The target was the ribosomal subunit interface protein from Magnetovibrio.

Target sequence: MQVPVQVSFHGCDHSDAIQSLILDRIDKIEAKYGRFTHCRVVVELPHKSPTQGKLFHINIDMGVPGSGDIVHHDRGQNPAHEDVHVALRDAFGAVENQLDKVLTKRRDEQRKAVS

Starting nanobody, numbered sequentially along the chain: QVQLVESGGGLVRTGGSLRLSCAASGSTSDILFTKWYRQAPGLQREWIATIFGRYTVFYASSVEGRFTGSRENEETVYLYLNNLEPEDTAVYYCEVALKRTKQRYWGQGTQVTVSS

In silico complex, binder last:
Amino acid sequence: MQVPVQVSFHGCDHSDAIQSLILDRIDKIEAKYGRFTHCRVVVELPHKSPTQGKLFHINIDMGVPGSGDIVHHDRGQNPAHEDVHVALRDAFGAVENQLDKVLTKRRDEQRKAVS
Amino acid sequence: QVQLVESGGGLVRTGGSLRLSCAASGSTSDILFTKWYRQAPGLQREWIATIFGRYTVFYASSVEGRFTGSRENEETVYLYLNNLEPEDTAVYYCEVALKRTKQRYWGQGTQVTVSS
């Protein structure tokens, strides 16, 4: 069963290229880590930045069967995130790192419970 | 080539719901995505949703949580409009883009009117 995916754009316009990029990254995550219960992505461009121009903030919420949600919220001041492609790459990379940790921790706990 | 017909519009009270349809004919297997737009009198056309495949929908913040898009098959997508407000009054259009040519096609629109 295909996972429901919802993506929203706040404070910025949509782009066919960005929509295709997000879809491709979500498909790759599903292929590597298995099915999730839900996925919500928010691409946000706040009106101002304390240090640089407008910085994209990417928020990702992804449900993992048998575990809690993976949540990524951009709150940082990374100047490279003026480029939405970099912001998306970093956000999905952070989600992948969290998925790796969750799966490793769950495997270790299962081994300890048996021993 | 693709021809599009929107339908399902009408008059509804505030808080009401409608289901819009976008029916495509022609080279429908070549459709990459289907978008919904709306245009109120005197305003610019506003993007509201993009439907990729069967399960992935992108939304504008103005309709997030109230509107739901879905694809029934290669020819037909729906837009479910819930909790409608007078500000949602507009002509609703669908647009498709083709994979190979990037050609875009539009329907003639369907009127949605939300009364107080």

All structures and changes in binding described here came from computation, not from experiment.

## Trial 1: F33Y and V57R

The mutations F33Y and V57R underperformed the parent sequence, here the starting nanobody, by a wide margin in silico. In the parent, binder Phe33 in CDR1 rested against Asp16 of the target's helix, while the backbone of Val57 in CDR2 hydrogen-bonded to Val5 and Val7 of a target strand. The variant could not be placed reliably on the target, so neither mutation could be singled out.

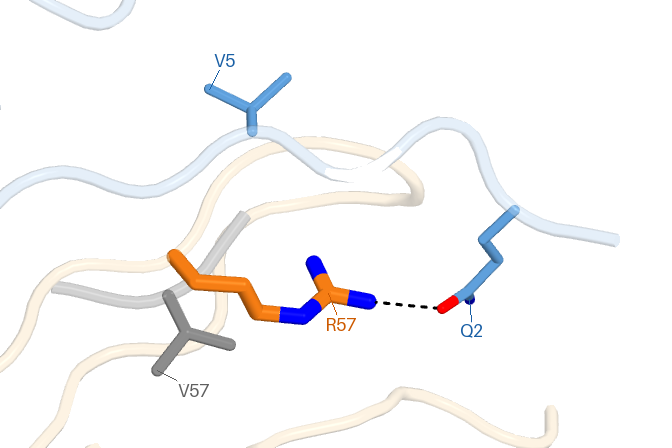
V57R near target Gln2 and Val5, with the old side chain in gray, the new one in orange and target residues in blue. Here and below, any dashes link polar atoms that lie close in one sampled model; the discussion ignores those that don't recur across predictions.

## Trial 2: F33K and Y59H

Combining F33K with Y59H gave a variant that underperformed in silico. Binder Tyr59 had lain against target Gln6 and paired its backbone with target Val7 and Phe9. Histidine offered a smaller ring there, and lysine might have complemented target Asp16. No dependable model of the complex emerged, however, to show such a salt bridge.

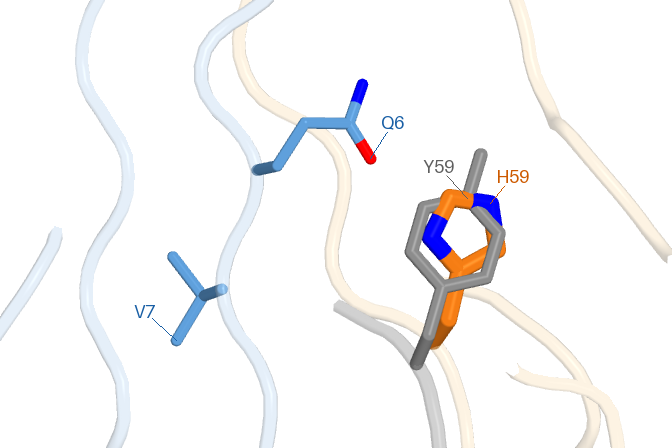
Y59H beside target Gln6 and Val7.

## Trial 3: F33Y and F52Y

With F33Y and F52Y, the nanobody underperformed its parent in silico. Both binder phenylalanines had faced the target's helix, Phe33 at Asp16 and Phe52 at Gln19 and Leu23. Each gained a hydroxyl, which needs room and, if buried, a hydrogen-bonding partner. Either may have been hard to accommodate, but the variant's position was too uncertain to tell.

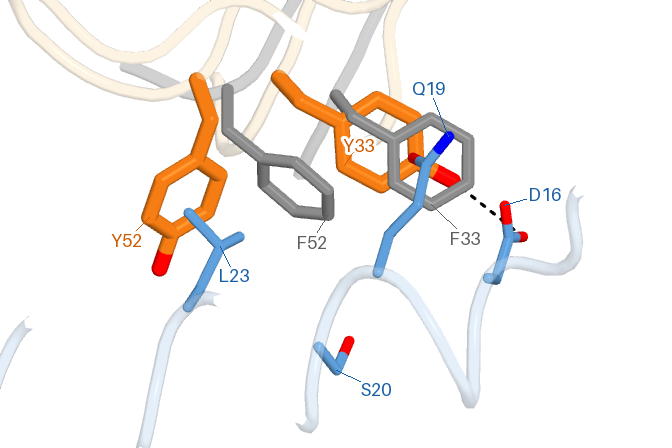
F52Y and F33Y with target Asp16, Gln19, Ser20 and Leu23.

## Trial 4: F52Y and V57T

The pair F52Y and V57T also underperformed in silico. Threonine resembles valine in shape and could in principle have kept the backbone bonds to target Val5 and Val7. Tyrosine again put a polar tip on the ring beside target Leu23. Without a trustworthy binding geometry, the cause remained open.

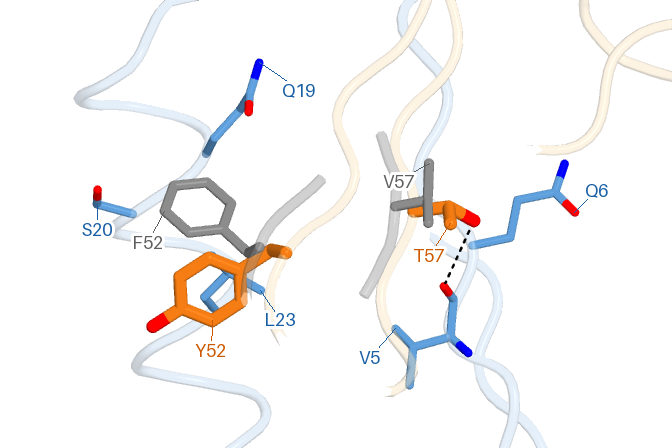
V57T and F52Y with target Val5, Gln6, Gln19, Ser20 and Leu23.

## Trial 5: F58T and R104Y

A variant carrying F58T and R104Y underperformed heavily in silico. Binder Phe58 had spanned two elements of the target, touching Val7 and Phe9 on the strand and Gln19 and Ile22 on the helix. Arg104 in CDR3 had formed a salt bridge with target Asp16. The variant found no well-defined position, plausibly because threonine was too small for that largely hydrophobic site, tyrosine lacked the charge, or both.

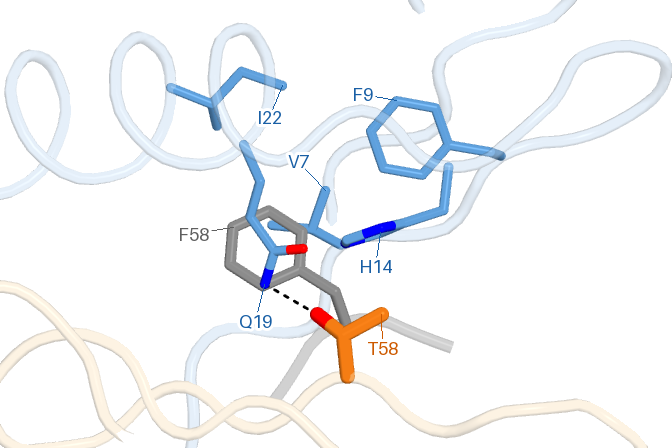
F58T among target Val7, Phe9, His14, Gln19 and Ile22.

## Trial 6: Y55F, F58I and Y59L

Together, Y55F, F58I and Y59L greatly underperformed the parent sequence in silico. Binder Tyr55 had touched target Gln2 and bonded through its backbone to target Val5. Positions 58 and 59, further along the same segment, lost their aromatic rings. The modelled complex was unreliable, but the result suggested that hydrophobicity alone was not enough along this stretch.

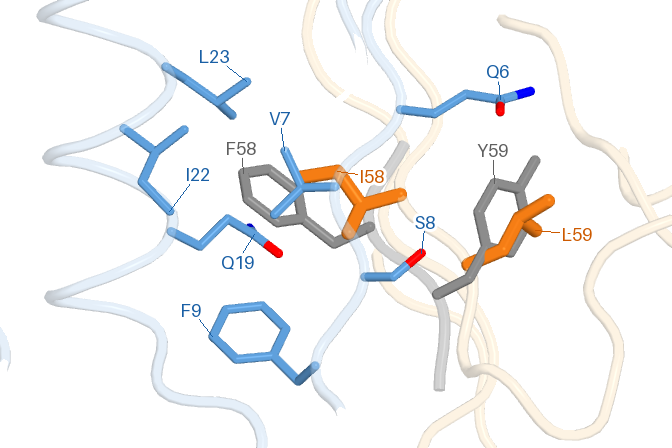
F58I and Y59L against target Gln6 to Phe9, Gln19, Ile22 and Leu23.

## Trial 7: F33Y and F58W

Introducing F33Y and F58W produced a design that underperformed in silico. Tryptophan kept binder position 58 aromatic but may have been too large for the space between the target's strand and helix. No clear binding mode was obtained, and the accompanying tyrosine at 33 could equally have been responsible.

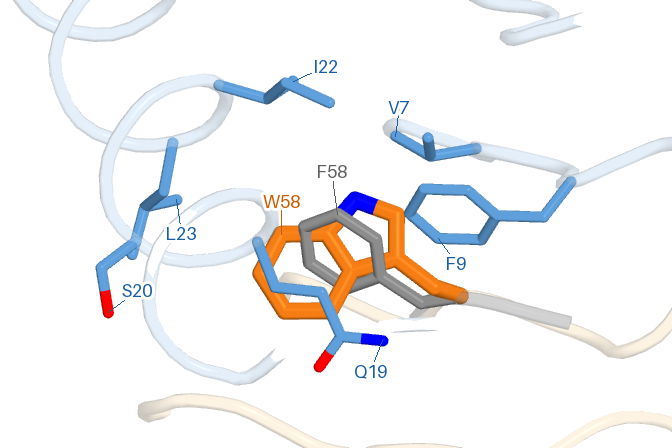
F58W, with the variant laid onto the parent's pose, among target Val7, Phe9, Gln19, Ser20, Ile22 and Leu23.

## Trial 8: F52S and V57R

The combination of F52S and V57R strongly outperformed the parent in silico, and both mutations were carried forward. Where binder Phe52 had leaned on target Gln19 and Leu23, serine only grazed Leu23. Binder Phe33 now reached target Gln19 and Ser20, which suggested that removing one ring had let another settle against the helix.

Binder Arg57 kept the backbone bonds to target Val5 and Val7, although Tyr55 lost its contact with target Gln2. V57R had also been present in trial 1, so its outcome depended on the accompanying mutation.

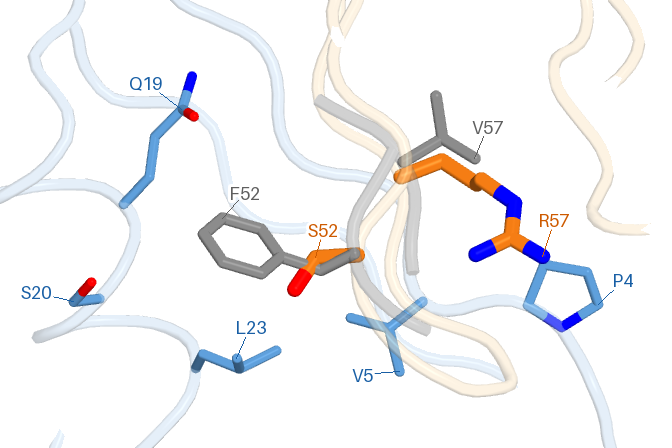
V57R and F52S with target Pro4, Val5, Gln19, Ser20 and Leu23.

## Trial 9: T50N and R104I

Against the new parent sequence, T50N and R104I underperformed severely in silico. Binder Thr50 had both touched and hydrogen-bonded to target Gln19. Asparagine can also form hydrogen bonds, but with a different reach, and isoleucine could not replace the salt bridge from Arg104 to target Asp16. The variant's placement was uncertain, though as in trial 5, removal of that charge accompanied a large predicted loss.

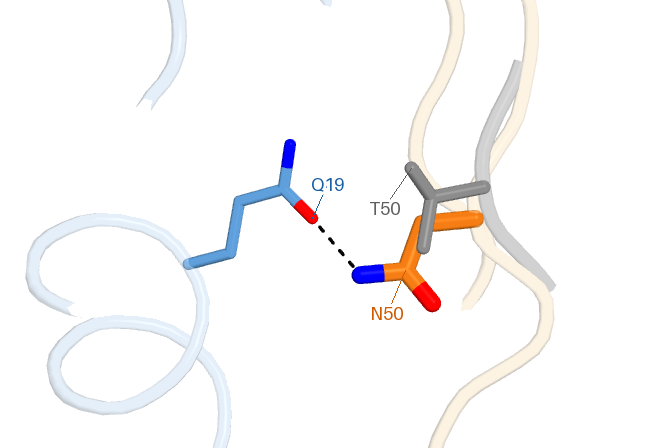
T50N beside target Gln19.

## Trial 10: F33Y and A97W

Pairing F33Y with A97W gave a design that underperformed by far in silico. Binder Tyr33 hydrogen-bonded to target Ser20, including its backbone, and touched Leu23, but gave up the phenylalanine's contacts with target Asp16 and Gln19. In CDR3, Trp97 reached target Asp16, which alanine had not steadily touched. The two larger side chains may have crowded this part of the helix; the added hydrogen bonds did not ensure better predicted binding.

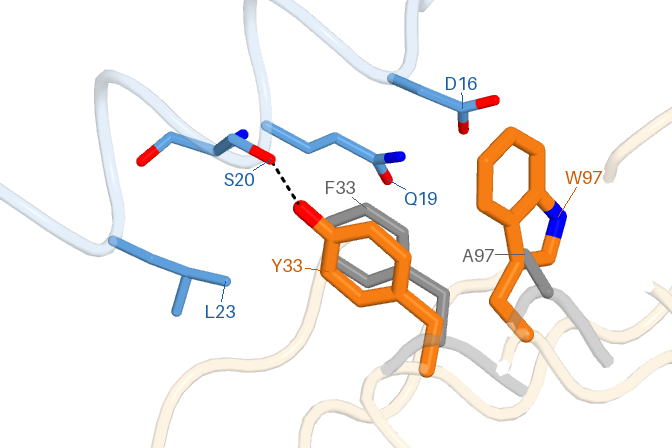
F33Y and A97W with target Asp16, Gln19, Ser20 and Leu23.

## Trial 11: Y59W and A97L

The variant with Y59W and A97L outperformed its parent in silico and replaced it. Binder Trp59 preserved the backbone pairing with target Val7 and Phe9 and formed a hydrogen bond to target Gln6, which tyrosine had merely touched. Binder Arg57 also came to lie against Gln6. Leu97 made contact with target Asp16, perhaps filling space that alanine had left empty. Either mutation, or both, could have supplied the gain.

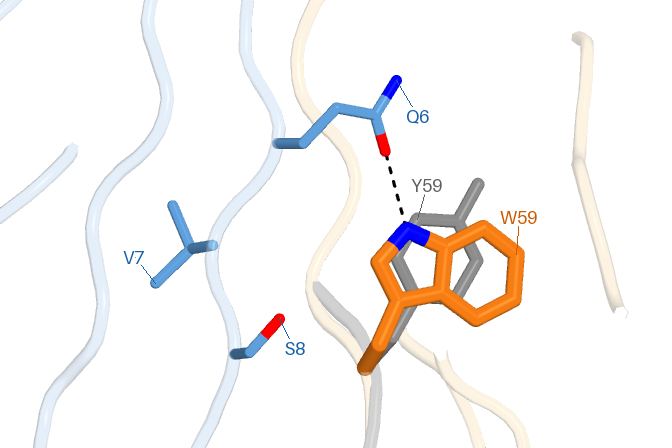
Y59W beside target Gln6, Val7 and Ser8.

## Trial 12: F33Y and R54W

The mutations F33Y and R54W underperformed the updated parent by a large margin in silico. Binder Tyr33 again hydrogen-bonded to target Ser20, this time keeping Asp16 but losing Gln19, while binder Phe58 lost touch with target Ile22. Neither arginine nor tryptophan at CDR2 position 54 made a lasting target contact. F33Y was never tested alone, but every variant containing it had underperformed, which suggested that the hydroxyl disturbed the fit against the helix.

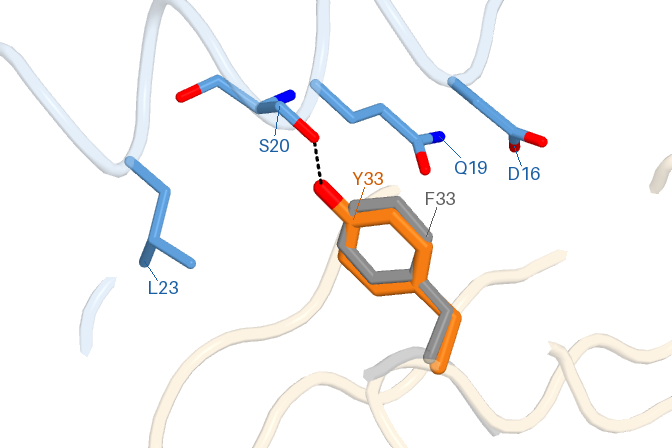
F33Y with target Asp16, Gln19, Ser20 and Leu23.

## Trial 13: Y55G, T56M and Q103A

With Y55G, T56M and Q103A, the nanobody outperformed the parent sequence in silico, and all three were retained. Binder Met56 kept threonine's contacts with target Val5 and Leu23 and extended to Ile26, a hydrophobic patch suited to its long, flexible side chain. Gly55 lost the backbone bond to target Val5 and only brushed Gln2, Val3 and Val5. Position 103 made no steady contact before or after, and binder Ser61 drew away from target His10.

The unchanged binder Arg54 now paired its backbone with target Val3 and formed salt bridges with target Asp27 and Glu30. Glycine's freedom of conformation may have let the loop turn and bring this arginine into play, although no variant isolated that effect.

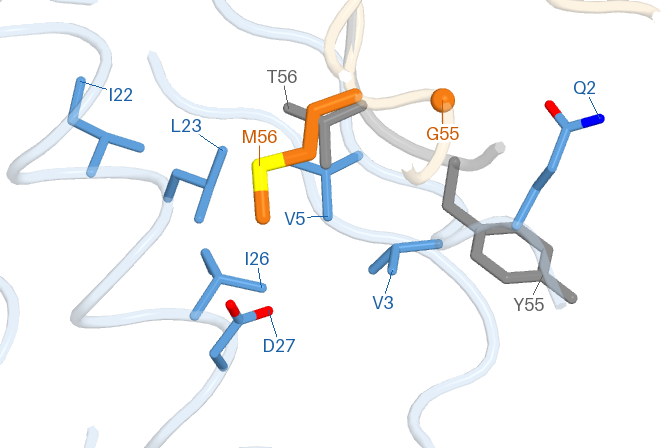
T56M and Y55G with target Gln2, Val3, Val5, Ile22, Leu23, Ile26 and Asp27.

## Trial 14: T50P and S52A

A design bearing T50P and S52A greatly underperformed the new parent in silico. Proline removed the hydroxyl of binder Thr50, the residue that had hydrogen-bonded to target Gln19, and it may also have distorted the nanobody's backbone. Ser52 had only skimmed target Leu23, so alanine seemed the milder change. The complex was too poorly defined to confirm this.

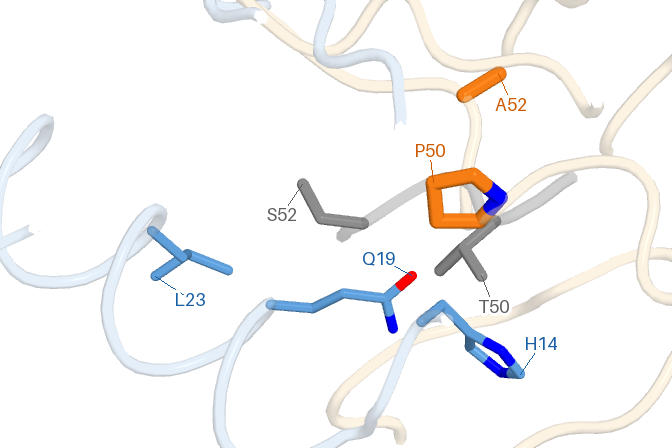
T50P and S52A, with the variant laid onto the parent's pose, near target His14, Gln19 and Leu23.

## Trial 15: F33L and G55D

In silico, F33L and G55D underperformed by a wide margin. Binder Phe33 had covered target Asp16, Gln19 and Leu23, whereas leucine made only glancing contact with Ser20. Binder Asp55 hardly reached target Gln2. Backbone hydrogen bonds from binder Arg54 to target Val3 and from framework Arg71 to target Gln2 disappeared, and binder Lys35 no longer lay against target His14. Both a poorer fit on the helix and a less flexible loop were plausible causes.

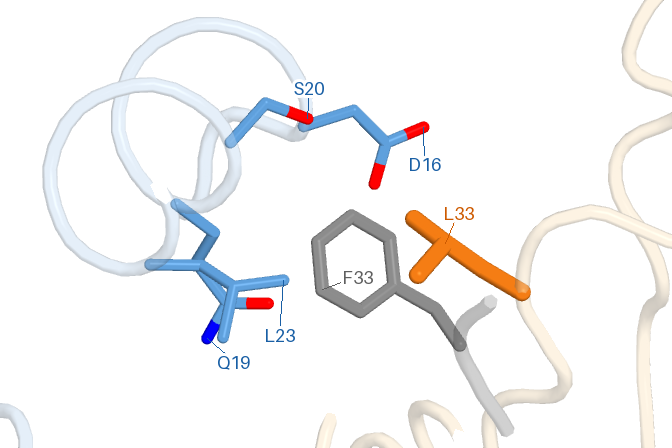
F33L with target Asp16, Gln19, Ser20 and Leu23.

## Trial 16: L32F and R57G

The pair L32F and R57G underperformed the parent in silico. Binder Phe32 sat more firmly against target Ser20 than leucine had, while its neighbor Phe33 exchanged target Leu23 for Ser20. Gly57 kept the backbone bonds to target Val5 and Val7 but had no side chain to lay against Gln6. The bonds from binder Arg54 to target Val3 and from Arg71 to target Gln2 were again lost. Glycine, which favors strands poorly, may have loosened this segment.

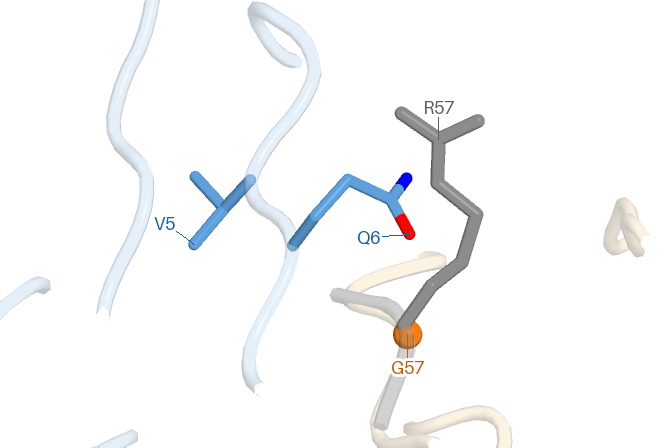
R57G beside target Val5 and Gln6.

## Trial 17: K35N and R54M

The mutations K35N and R54M underperformed heavily in silico. Binder Lys35 had hydrogen-bonded to target His14 and formed a salt bridge with Asp16; the shorter, neutral asparagine only just reached target Gln19. Binder Met54 lay against target Leu23 and Asp27 but lost the salt bridges with Asp27 and Glu30 and the backbone bond to Val3. It also removed a like charge near target Arg35, but any relief was apparently outweighed by the lost interactions.

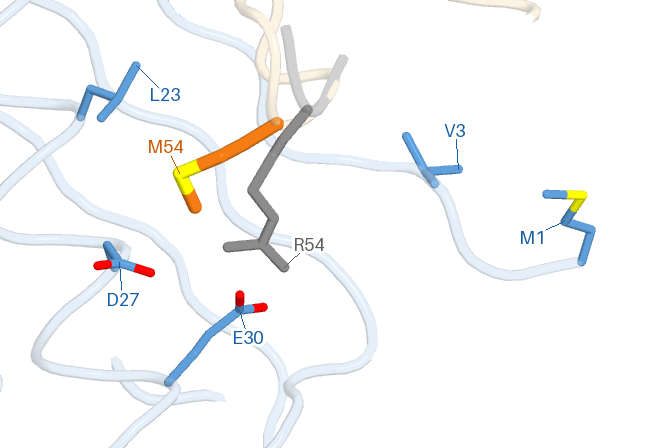
R54M with target Met1, Val3, Leu23, Asp27 and Glu30.

## What the target wanted

The best design came from trial 13 and carried F52S, Y55G, T56M, V57R, Y59W, A97L and Q103A. It far outperformed the starting nanobody in silico, and its interface was predicted with confidence.

Final sequence: QVQLVESGGGLVRTGGSLRLSCAASGSTSDILFTKWYRQAPGLQREWIATISGRGMRFWASSVEGRFTGSRENEETVYLYLNNLEPEDTAVYYCEVLLKRTKARYWGQGTQVTVSS

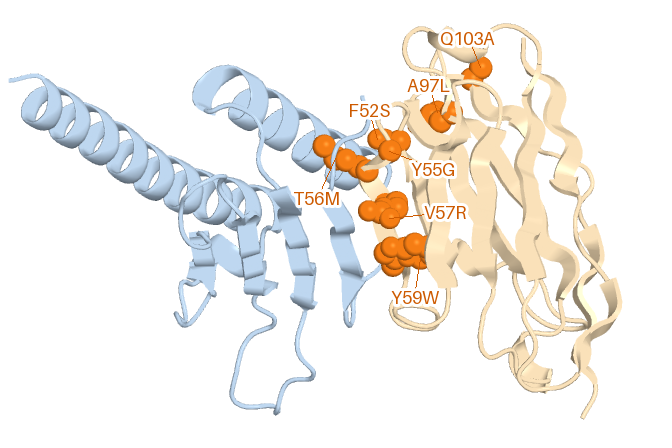
The final complex, with the target in pale blue, the binder in pale orange and side chains that differ from the start as orange spheres.

The predictions favored a CDR2 that paired with the target's strand through the backbones of positions 54, 57 and 59, with Arg57 and Trp59 also engaging target Gln6. Binder Met56 and Phe58 supplied a flexible hydrophobic chain and an aromatic ring between strand and helix. Along the helix, the preferred binder residues were phenylalanine at 33, threonine at 50 for target Gln19, and leucine at 97. Small residues at 52 and 55 appeared to let others make contact.

Positive charges suited the acidic sites: binder Lys35 and Arg104 at target Asp16, and Arg54 at target Asp27 and Glu30. In the framework, the untested Trp47 rested against target Phe9 and His14, and Glu64 bonded to target Ser8, His10 and Arg40.

The predictions disfavored variants that removed those positive charges, replaced Phe33, Thr50 or Phe58, or put glycine at 57. Because mutations were always tested in combination, each of these preferences remained an inference.